# Editing a minibinder against a Delphacidae Mss4-like protein

The binder covers a strand of the Mss4-like protein from Delphacidae, a neighbouring helix and several polar loops. It is a 71-residue minibinder that pairs its first strand with the target's strand and lays its first helix alongside.

Target: MEKEQTLNIDELKEENGKNKRKLVCSFCPSVILIAGDGLYTEIEFALPTMTKQKGSDEVVEDQLSRYWRVANMYDFHNVGFSNTVDRNGQKKYLTCAECDMGPIGFFDTETKLSYVALARVKHEQ

Starting binder: QEEEEEAKELLQEAFELMLELLDDDDENYFVHFKKKKGKDGGKYYYIFELIFYDHDGEPFFSFFFFFIIFQ

Predicted complex (target, then binder):
Amino acid sequence: MEKEQTLNIDELKEENGKNKRKLVCSFCPSVILIAGDGLYTEIEFALPTMTKQKGSDEVVEDQLSRYWRVANMYDFHNVGFSNTVDRNGQKKYLTCAECDMGPIGFFDTETKLSYVALARVKHEQ
Amino acid sequence: QEEEEEAKELLQEAFELMLELLDDDDENYFVHFKKKKGKDGGKYYYIFELIFYDHDGEPFFSFFFFFIIFQ
């Protein structure tokens, strides 16, 4: 929540809503998504605190609202998808597939759209 | 170009099928997707890895699927 509110959105997105900078894992150098493939979207979705995604469950959540929407899974350069985590059964968490840190976002199994939280990645030129 | 679009459609279908088969909350798994550019600069290699974990959080089984898209 606090990290999200400190982000300068105008420096991170183009006028057309696309990500101006590539998205990089916060814990390793791996590129998640290159510039231009994410669309800025405001949607309320809480994510557990980031941890190594080796089968651990977290009960502490960050309420987040600022996401990069990604239309096709093949647009990602690096991403992992975990088990369905929503009690209603329609969402999966996204992770970094190189270091397994996450969740960095969520995937909607009905729409097949992915959402990467602005607060969970680095934005690099 | 037509082959590239067909390959992306196949990749998407394989991904969706994989998720449907694994949409069982009783198992610990991750689906990893990586896109790598070949040394010749004209090809992408698309790699799916399905990783199963035991109750101790250790990986015990995995599958790999590879797709190559020519440009």
């Amino acid at each position: 929540m606090e990290k999200e509110q400190t982000l300068n959105i105008d420096e991170l997105k183009e006028e057309n809503g696309k990500n101006k900078r590539k998205l990089v894992c916060s814990f390793c150098p791996s590129v998640i998504l290159i510039a231009g493939d994410g669309l800025y979207t405001e949607i309320e979705f809480a994510l557990p605190t980031m941890t190594k995604q080796k089968g651990s469950d977290e009960v502490v959540e960050d309420q987040l609202s600022r996401y990069w929407r990604v239309a096709n899974m093949y647009d990602f350069h690096n991403v992992g998808f975990s088990n369905t985590v929503d009690r209603n059964g329609q969402k999966k968490y996204l992770t970094c597939a190189e270091c397994d840190m996450g969740p960095i976002g969520f995937f909607d199994t009905e729409t097949k759209l992915s959402y990467v939280a602005l607060a969970r990645v680095k934005h690099e030129q | 170009q037509e082959e590239e679009e067909e390959a992306k459609e196949l990749l998407q279908e394989a991904f969706e099928l994989m998720l449907e088969l694994l949409d069982d909350d009783d198992e610990n798994y991750f689906v990893h997707f990586k896109k790598k550019k070949g040394k010749d600069g004209g090809k992408y290699y698309y790699i799916f890895e399905l990783i199963f974990y035991d109750h101790d959080g250790e990986p015990f089984f995995s599958f790999f699927f590879f797709f190559i898209i020519f440009q």

All structures and binding changes here are computed, with nothing measured at the bench. Every edit is in the binder, and each variant is built on and compared with the current lead, the best design so far.

## 1. Gln12Met

Predicted affinity holds steady with Gln12Met. In the binder's helix, Gln12 only grazes target Met73 and Tyr74, whereas methionine packs against both. The greasier side chain suits these neighbours, but small losses along the binder's strand may offset it.

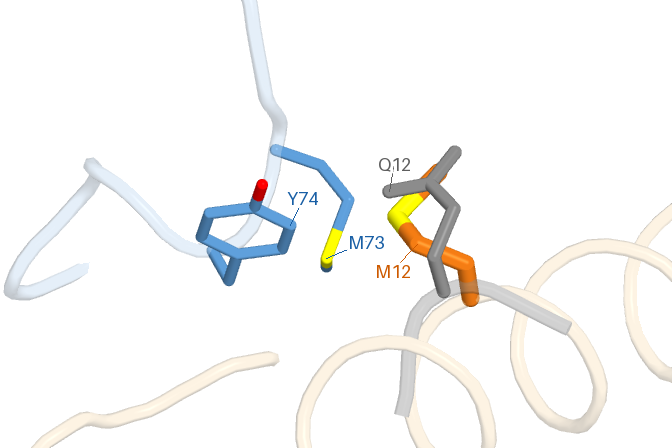
Gln12Met beside target Met73 and Tyr74, with the old side chain gray, the new one orange and target residues blue. Dashes in these pictures mark polar contacts in a single prediction; the text counts only contacts that most of the models share.

## 2. Phe30His and Val31Gln

With Phe30His and Val31Gln, predicted affinity falls. Histidine gives up the phenylalanine's packing on target Gln53 and Ser82. The pose shifts, and position 31 pairs its backbone with target Asn83 instead of Phe81. The slipped strand register probably costs something, though either edit could cause it.

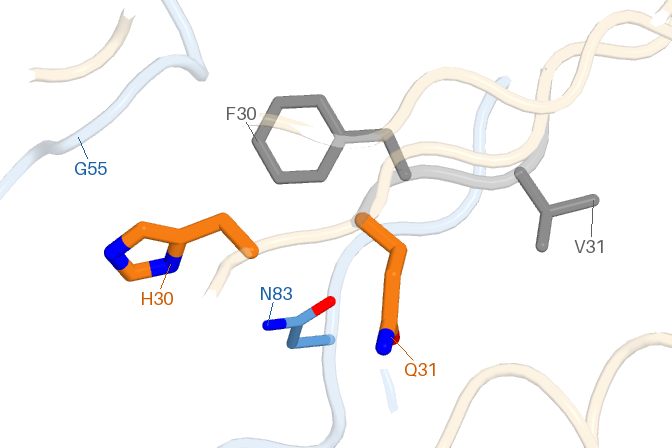
Phe30His and Val31Gln near target Gly55 and Asn83, with the old binder laid onto the new pose.

## 3. Lys8Arg

Lys8Arg leaves predicted affinity about the same. Both long, positive side chains reach from the helix to pack on target Tyr74, so little changes.

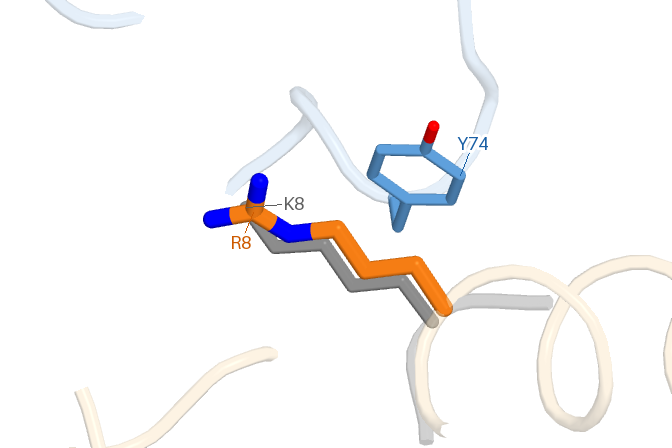
Lys8Arg beside target Tyr74.

## 4. Phe33Leu and Glu58Lys

Phe33Leu with Glu58Lys makes little difference to predicted affinity. On the strand, leucine keeps the packing on target Met73 and Val79 and the backbone pairing with Val79, but loses Tyr74 and Phe76. A smaller hydrophobe apparently suffices. Loop position 58 has no steady target contact either way.

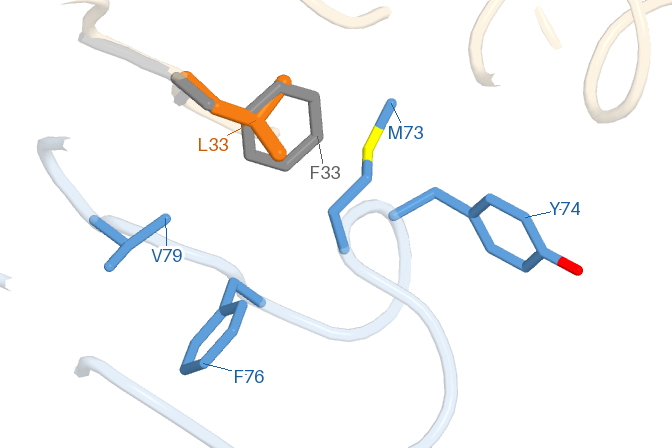
Phe33Leu among target Met73, Tyr74, Phe76 and Val79.

## 5. Phe30Tyr and Gly57Thr

Predicted affinity is essentially unchanged by Phe30Tyr and Gly57Thr. Tyrosine still rests on target Ser82 but no longer on Gln53, and its hydroxyl adds no hydrogen bond to the target. Loop position 57 just brushes target Lys54 before and after.

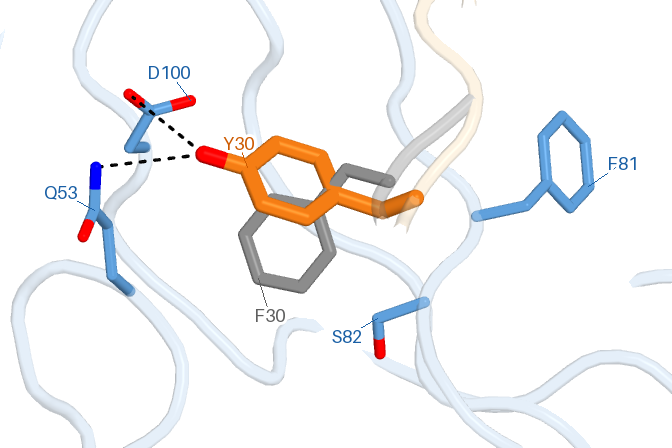
Phe30Tyr near target Gln53, Phe81, Ser82 and Asp100.

## 6. Tyr29Leu and Lys35Ala

Tyr29Leu plus Lys35Ala comes out level in predicted affinity. These strand edits drop Tyr29's hydrogen bond to target Lys92 and Lys35's contacts with target Tyr74 and His77. The pose shifts, with Ala35 pairing with target Val79. New helix packing on target Tyr74 may compensate.

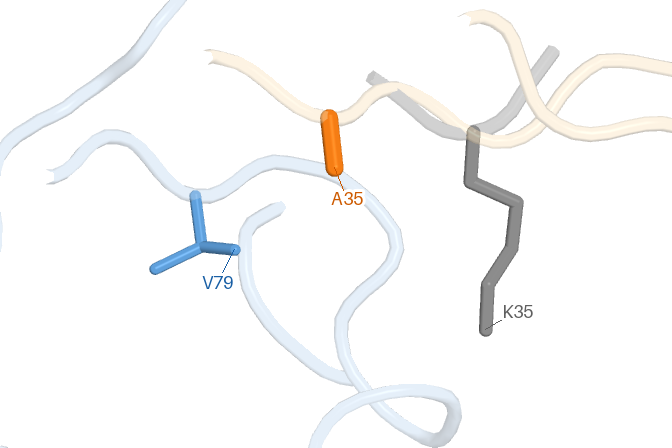
Lys35Ala near target Val79, with the old binder laid onto the new pose.

## 7. Phe33Glu and Gly57Asp

Predicted affinity falls sharply with Phe33Glu and Gly57Asp, and the complex can no longer be placed reliably. Phe33 normally sits among target Met73, Tyr74, Phe76 and Val79, a poor place to bury a charge. Glutamate is the likelier culprit, since Gly57 is peripheral, but the edits are not separated.

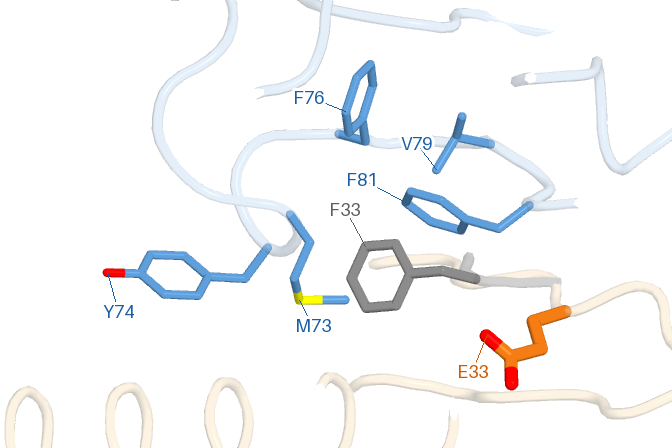
Phe33Glu by target Met73, Tyr74, Phe76, Val79 and Phe81, with the variant laid onto the earlier design's pose.

## 8. Asp23Thr and Asp25Gln

Asp23Thr and Asp25Gln leave predicted affinity where it is. Threonine removes the helix's salt bridge to target Lys92, which suggests that this charge pair is dispensable. Loop position 25 makes no lasting target contact in either form.

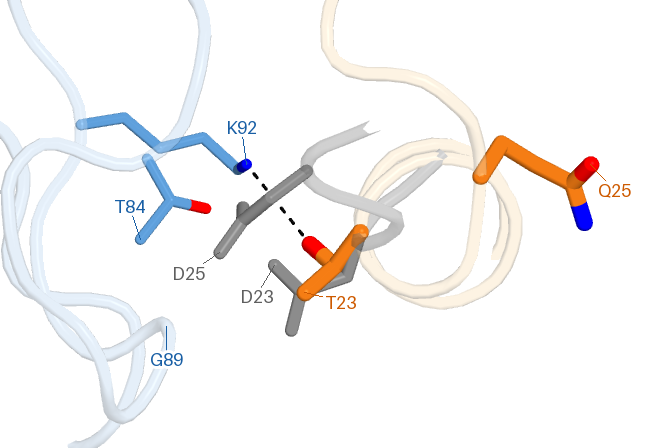
Asp23Thr and Asp25Gln near target Thr84, Gly89 and Lys92.

## 9. Phe15Thr and His32Arg

Combining Phe15Thr with His32Arg makes predicted affinity fall. In the helix, Phe15 spans target Met73, Phe81 and Phe107, while the small, polar threonine reaches only Met73. On the strand, arginine turns a hydrogen bond with target Asp100 into a salt bridge. The lost aromatic packing is the more plausible cause, though neither edit is tested alone.

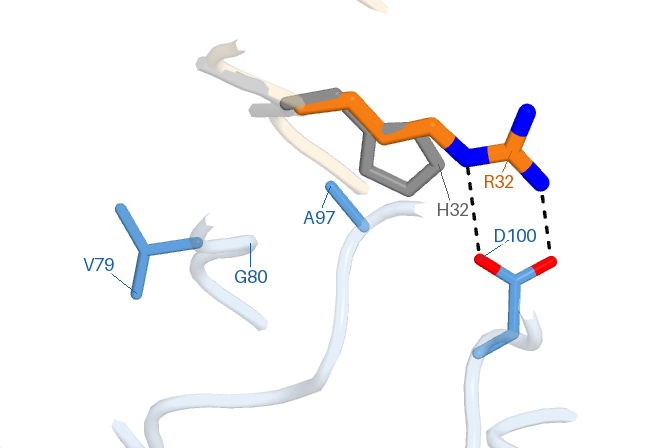
His32Arg near target Val79, Gly80, Ala97 and Asp100.

## 10. Leu22Gln

Predicted affinity rises with Leu22Gln, and this variant becomes the current lead. Leu22, in the helix, has no steady target contact. Glutamine packs on target Asn83 and hydrogen-bonds to Lys92 and the backbone of Phe81. Its amide can both donate and accept hydrogen bonds, which likely explains the gain at this polar edge.

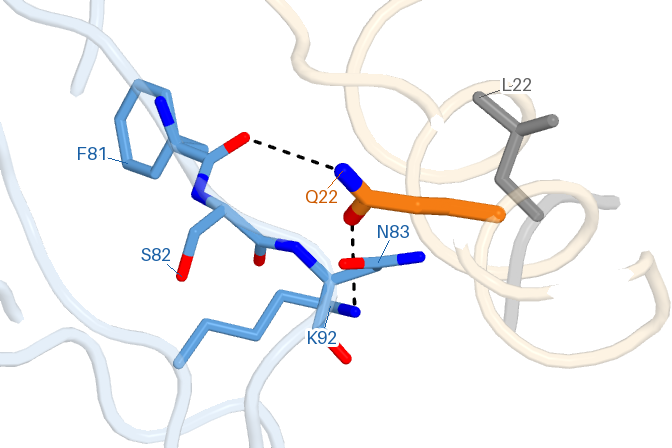
Leu22Gln beside target Phe81, Ser82, Asn83 and Lys92.

## 11. Phe30Ile and Tyr44Val

For Phe30Ile with Tyr44Val, predicted affinity rises, so both are carried forward. Isoleucine keeps the packing on target Gln53 but loses Ser82, while valine, in the second strand, gives up a faint touch on target His77. The contacts don't explain the gain. Both new residues are beta-branched and might stabilize the binder's sheet.

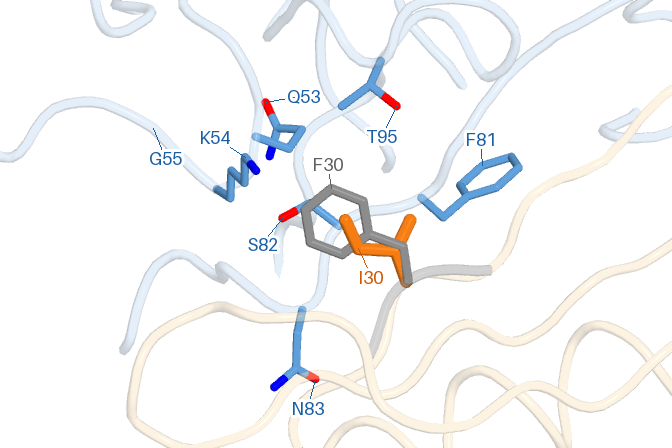
Phe30Ile near target Gln53, Lys54, Ser82 and Asn83.

## 12. Asp23Asn and Lys35Arg

Predicted affinity hardly moves with Asp23Asn and Lys35Arg. Asparagine replaces the salt bridge to target Lys92 with a hydrogen bond, and arginine reproduces lysine's contacts with target Tyr74 and His77. Both swaps are conservative.

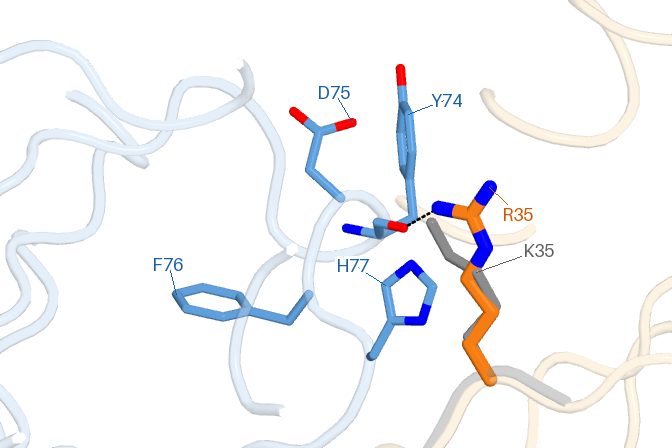
Lys35Arg beside target Tyr74, Asp75, Phe76 and His77.

## 13. Asn28Leu

Asn28Leu has no clear effect on predicted affinity. Near the start of the strand, a glancing contact with target Asn83 becomes real packing, but a hydrophobe probably gains little against a polar loop residue.

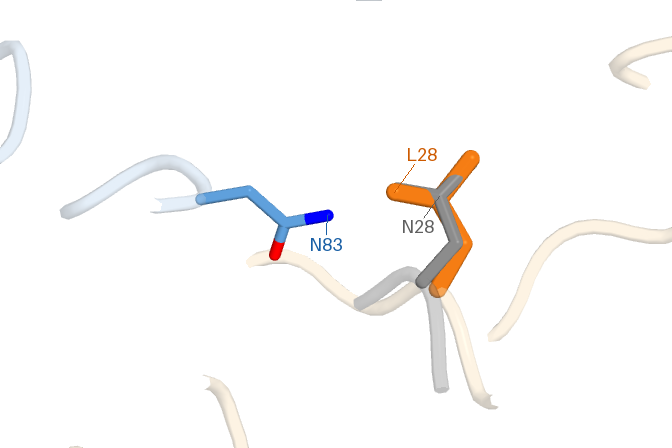
Asn28Leu beside target Asn83.

## 14. Lys34Gln

With Lys34Gln alone, predicted affinity falls. The strand's lysine packs on target Ala97 and forms a salt bridge with Glu98, whereas glutamine keeps only a hydrogen bond to Glu98. Binder Leu11 and Leu19 also lose some packing, so the cost may extend beyond the missing charge.

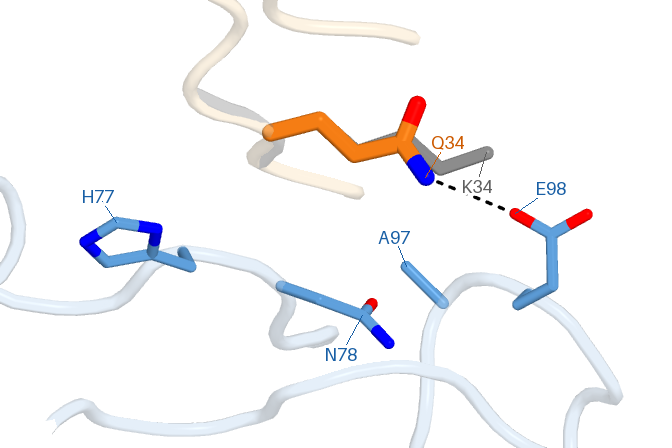
Lys34Gln near target His77, Asn78, Ala97 and Glu98.

## 15. Val31Phe and Lys34Asn

Predicted affinity falls steeply for Val31Phe with Lys34Asn. Phenylalanine adds packing on target Met73 and Phe81, while asparagine loses the salt bridge to target Glu98. Binder Leu11, Leu19 and Gln22 lose contacts too, including Gln22's bond to the target backbone. The bulky ring may crowd the helix, but its share of the loss is unknown.

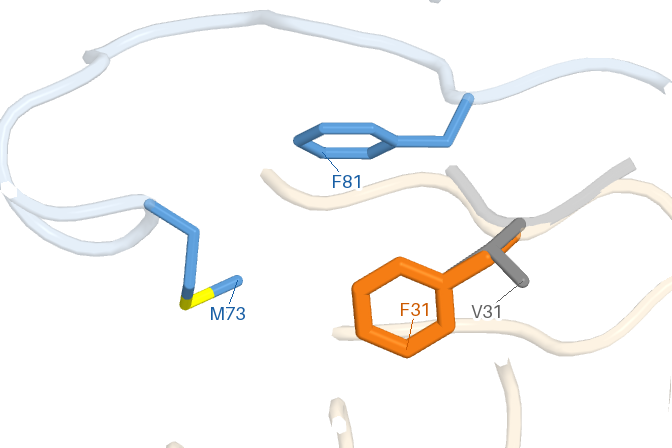
Val31Phe against target Met73 and Phe81.

## 16. Lys8Leu and Leu11Ile

Lys8Leu and Leu11Ile make predicted affinity rise, and both join the current lead. Leu8 packs on target Tyr74 as lysine does, while Ile11 largely withdraws from target Met73 and Tyr74. An uncharged hydrophobe may suit the tyrosine ring better, but the contacts show no obvious gain and neither edit can be credited alone.

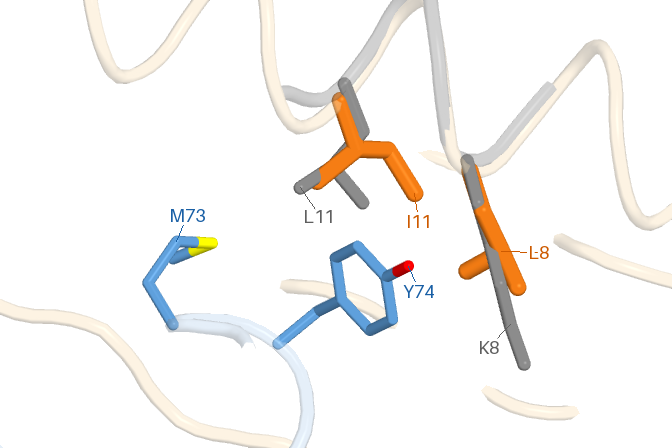
Lys8Leu and Leu11Ile beside target Met73 and Tyr74.

## 17. Ile30Asn and Lys34Ser

Predicted affinity stays level with Ile30Asn and Lys34Ser. Serine loses the salt bridge to target Glu98. Asparagine packs on target Ser82, as Ile30 does in the current lead, and adds a hydrogen bond to the backbone of target Asn83. Binder Tyr53 also gains one to target Asp100. These bonds may compensate, so Lys34 is not required in every context.

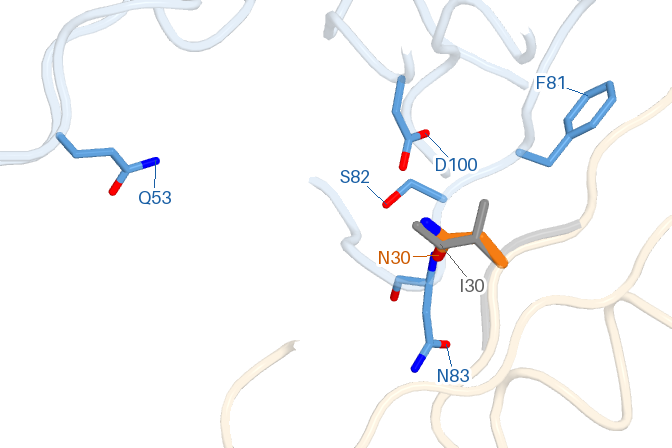
Ile30Asn near target Gln53, Phe81, Ser82, Asn83 and Asp100.

## The best design and what the target wants

Variant 16 is the best overall, with predicted affinity far above the start and a confidently modelled interface. It carries Lys8Leu, Leu11Ile, Leu22Gln, Phe30Ile and Tyr44Val.

Final binder: QEEEEEALELIQEAFELMLELQDDDDENYIVHFKKKKGKDGGKVYYIFELIFYDHDGEPFFSFFFFFIIFQ

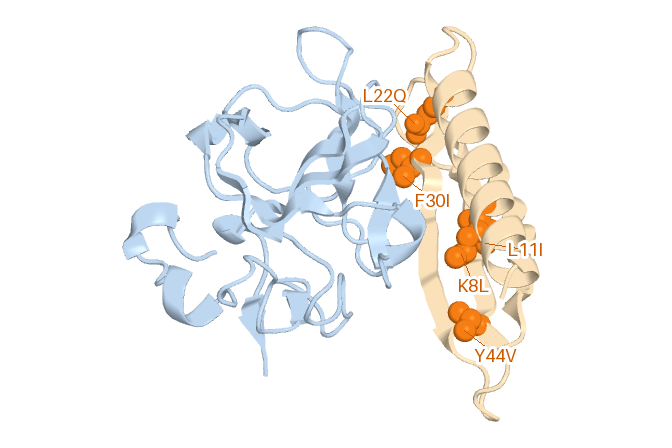
The final complex, with the target pale blue, the binder pale orange and side chains that differ from the start as orange spheres.

The predictions favor a binder strand whose positions 31, 33 and 35 pair with the backbone of target Phe81, Val79 and His77. Beside it, they favor hydrophobic cover: phenylalanine at binder position 15 over target Met73, Phe81 and Phe107, phenylalanine or leucine at 33, and leucine at 19. Leucine at 8, on target Tyr74, does well together with isoleucine at 11.

At the polar edges, the clearest predicted gain is binder Gln22, bonding to target Lys92 and the Phe81 backbone. Lysine is the safest choice at 34, opposite target Glu98, while positions 23 and 30 accept varied side chains.

The predictions argue against glutamine at binder position 34. They also disfavor a charge at 33, a small polar residue at 15, and glutamine or phenylalanine in place of Val31, although these warnings all come from paired edits.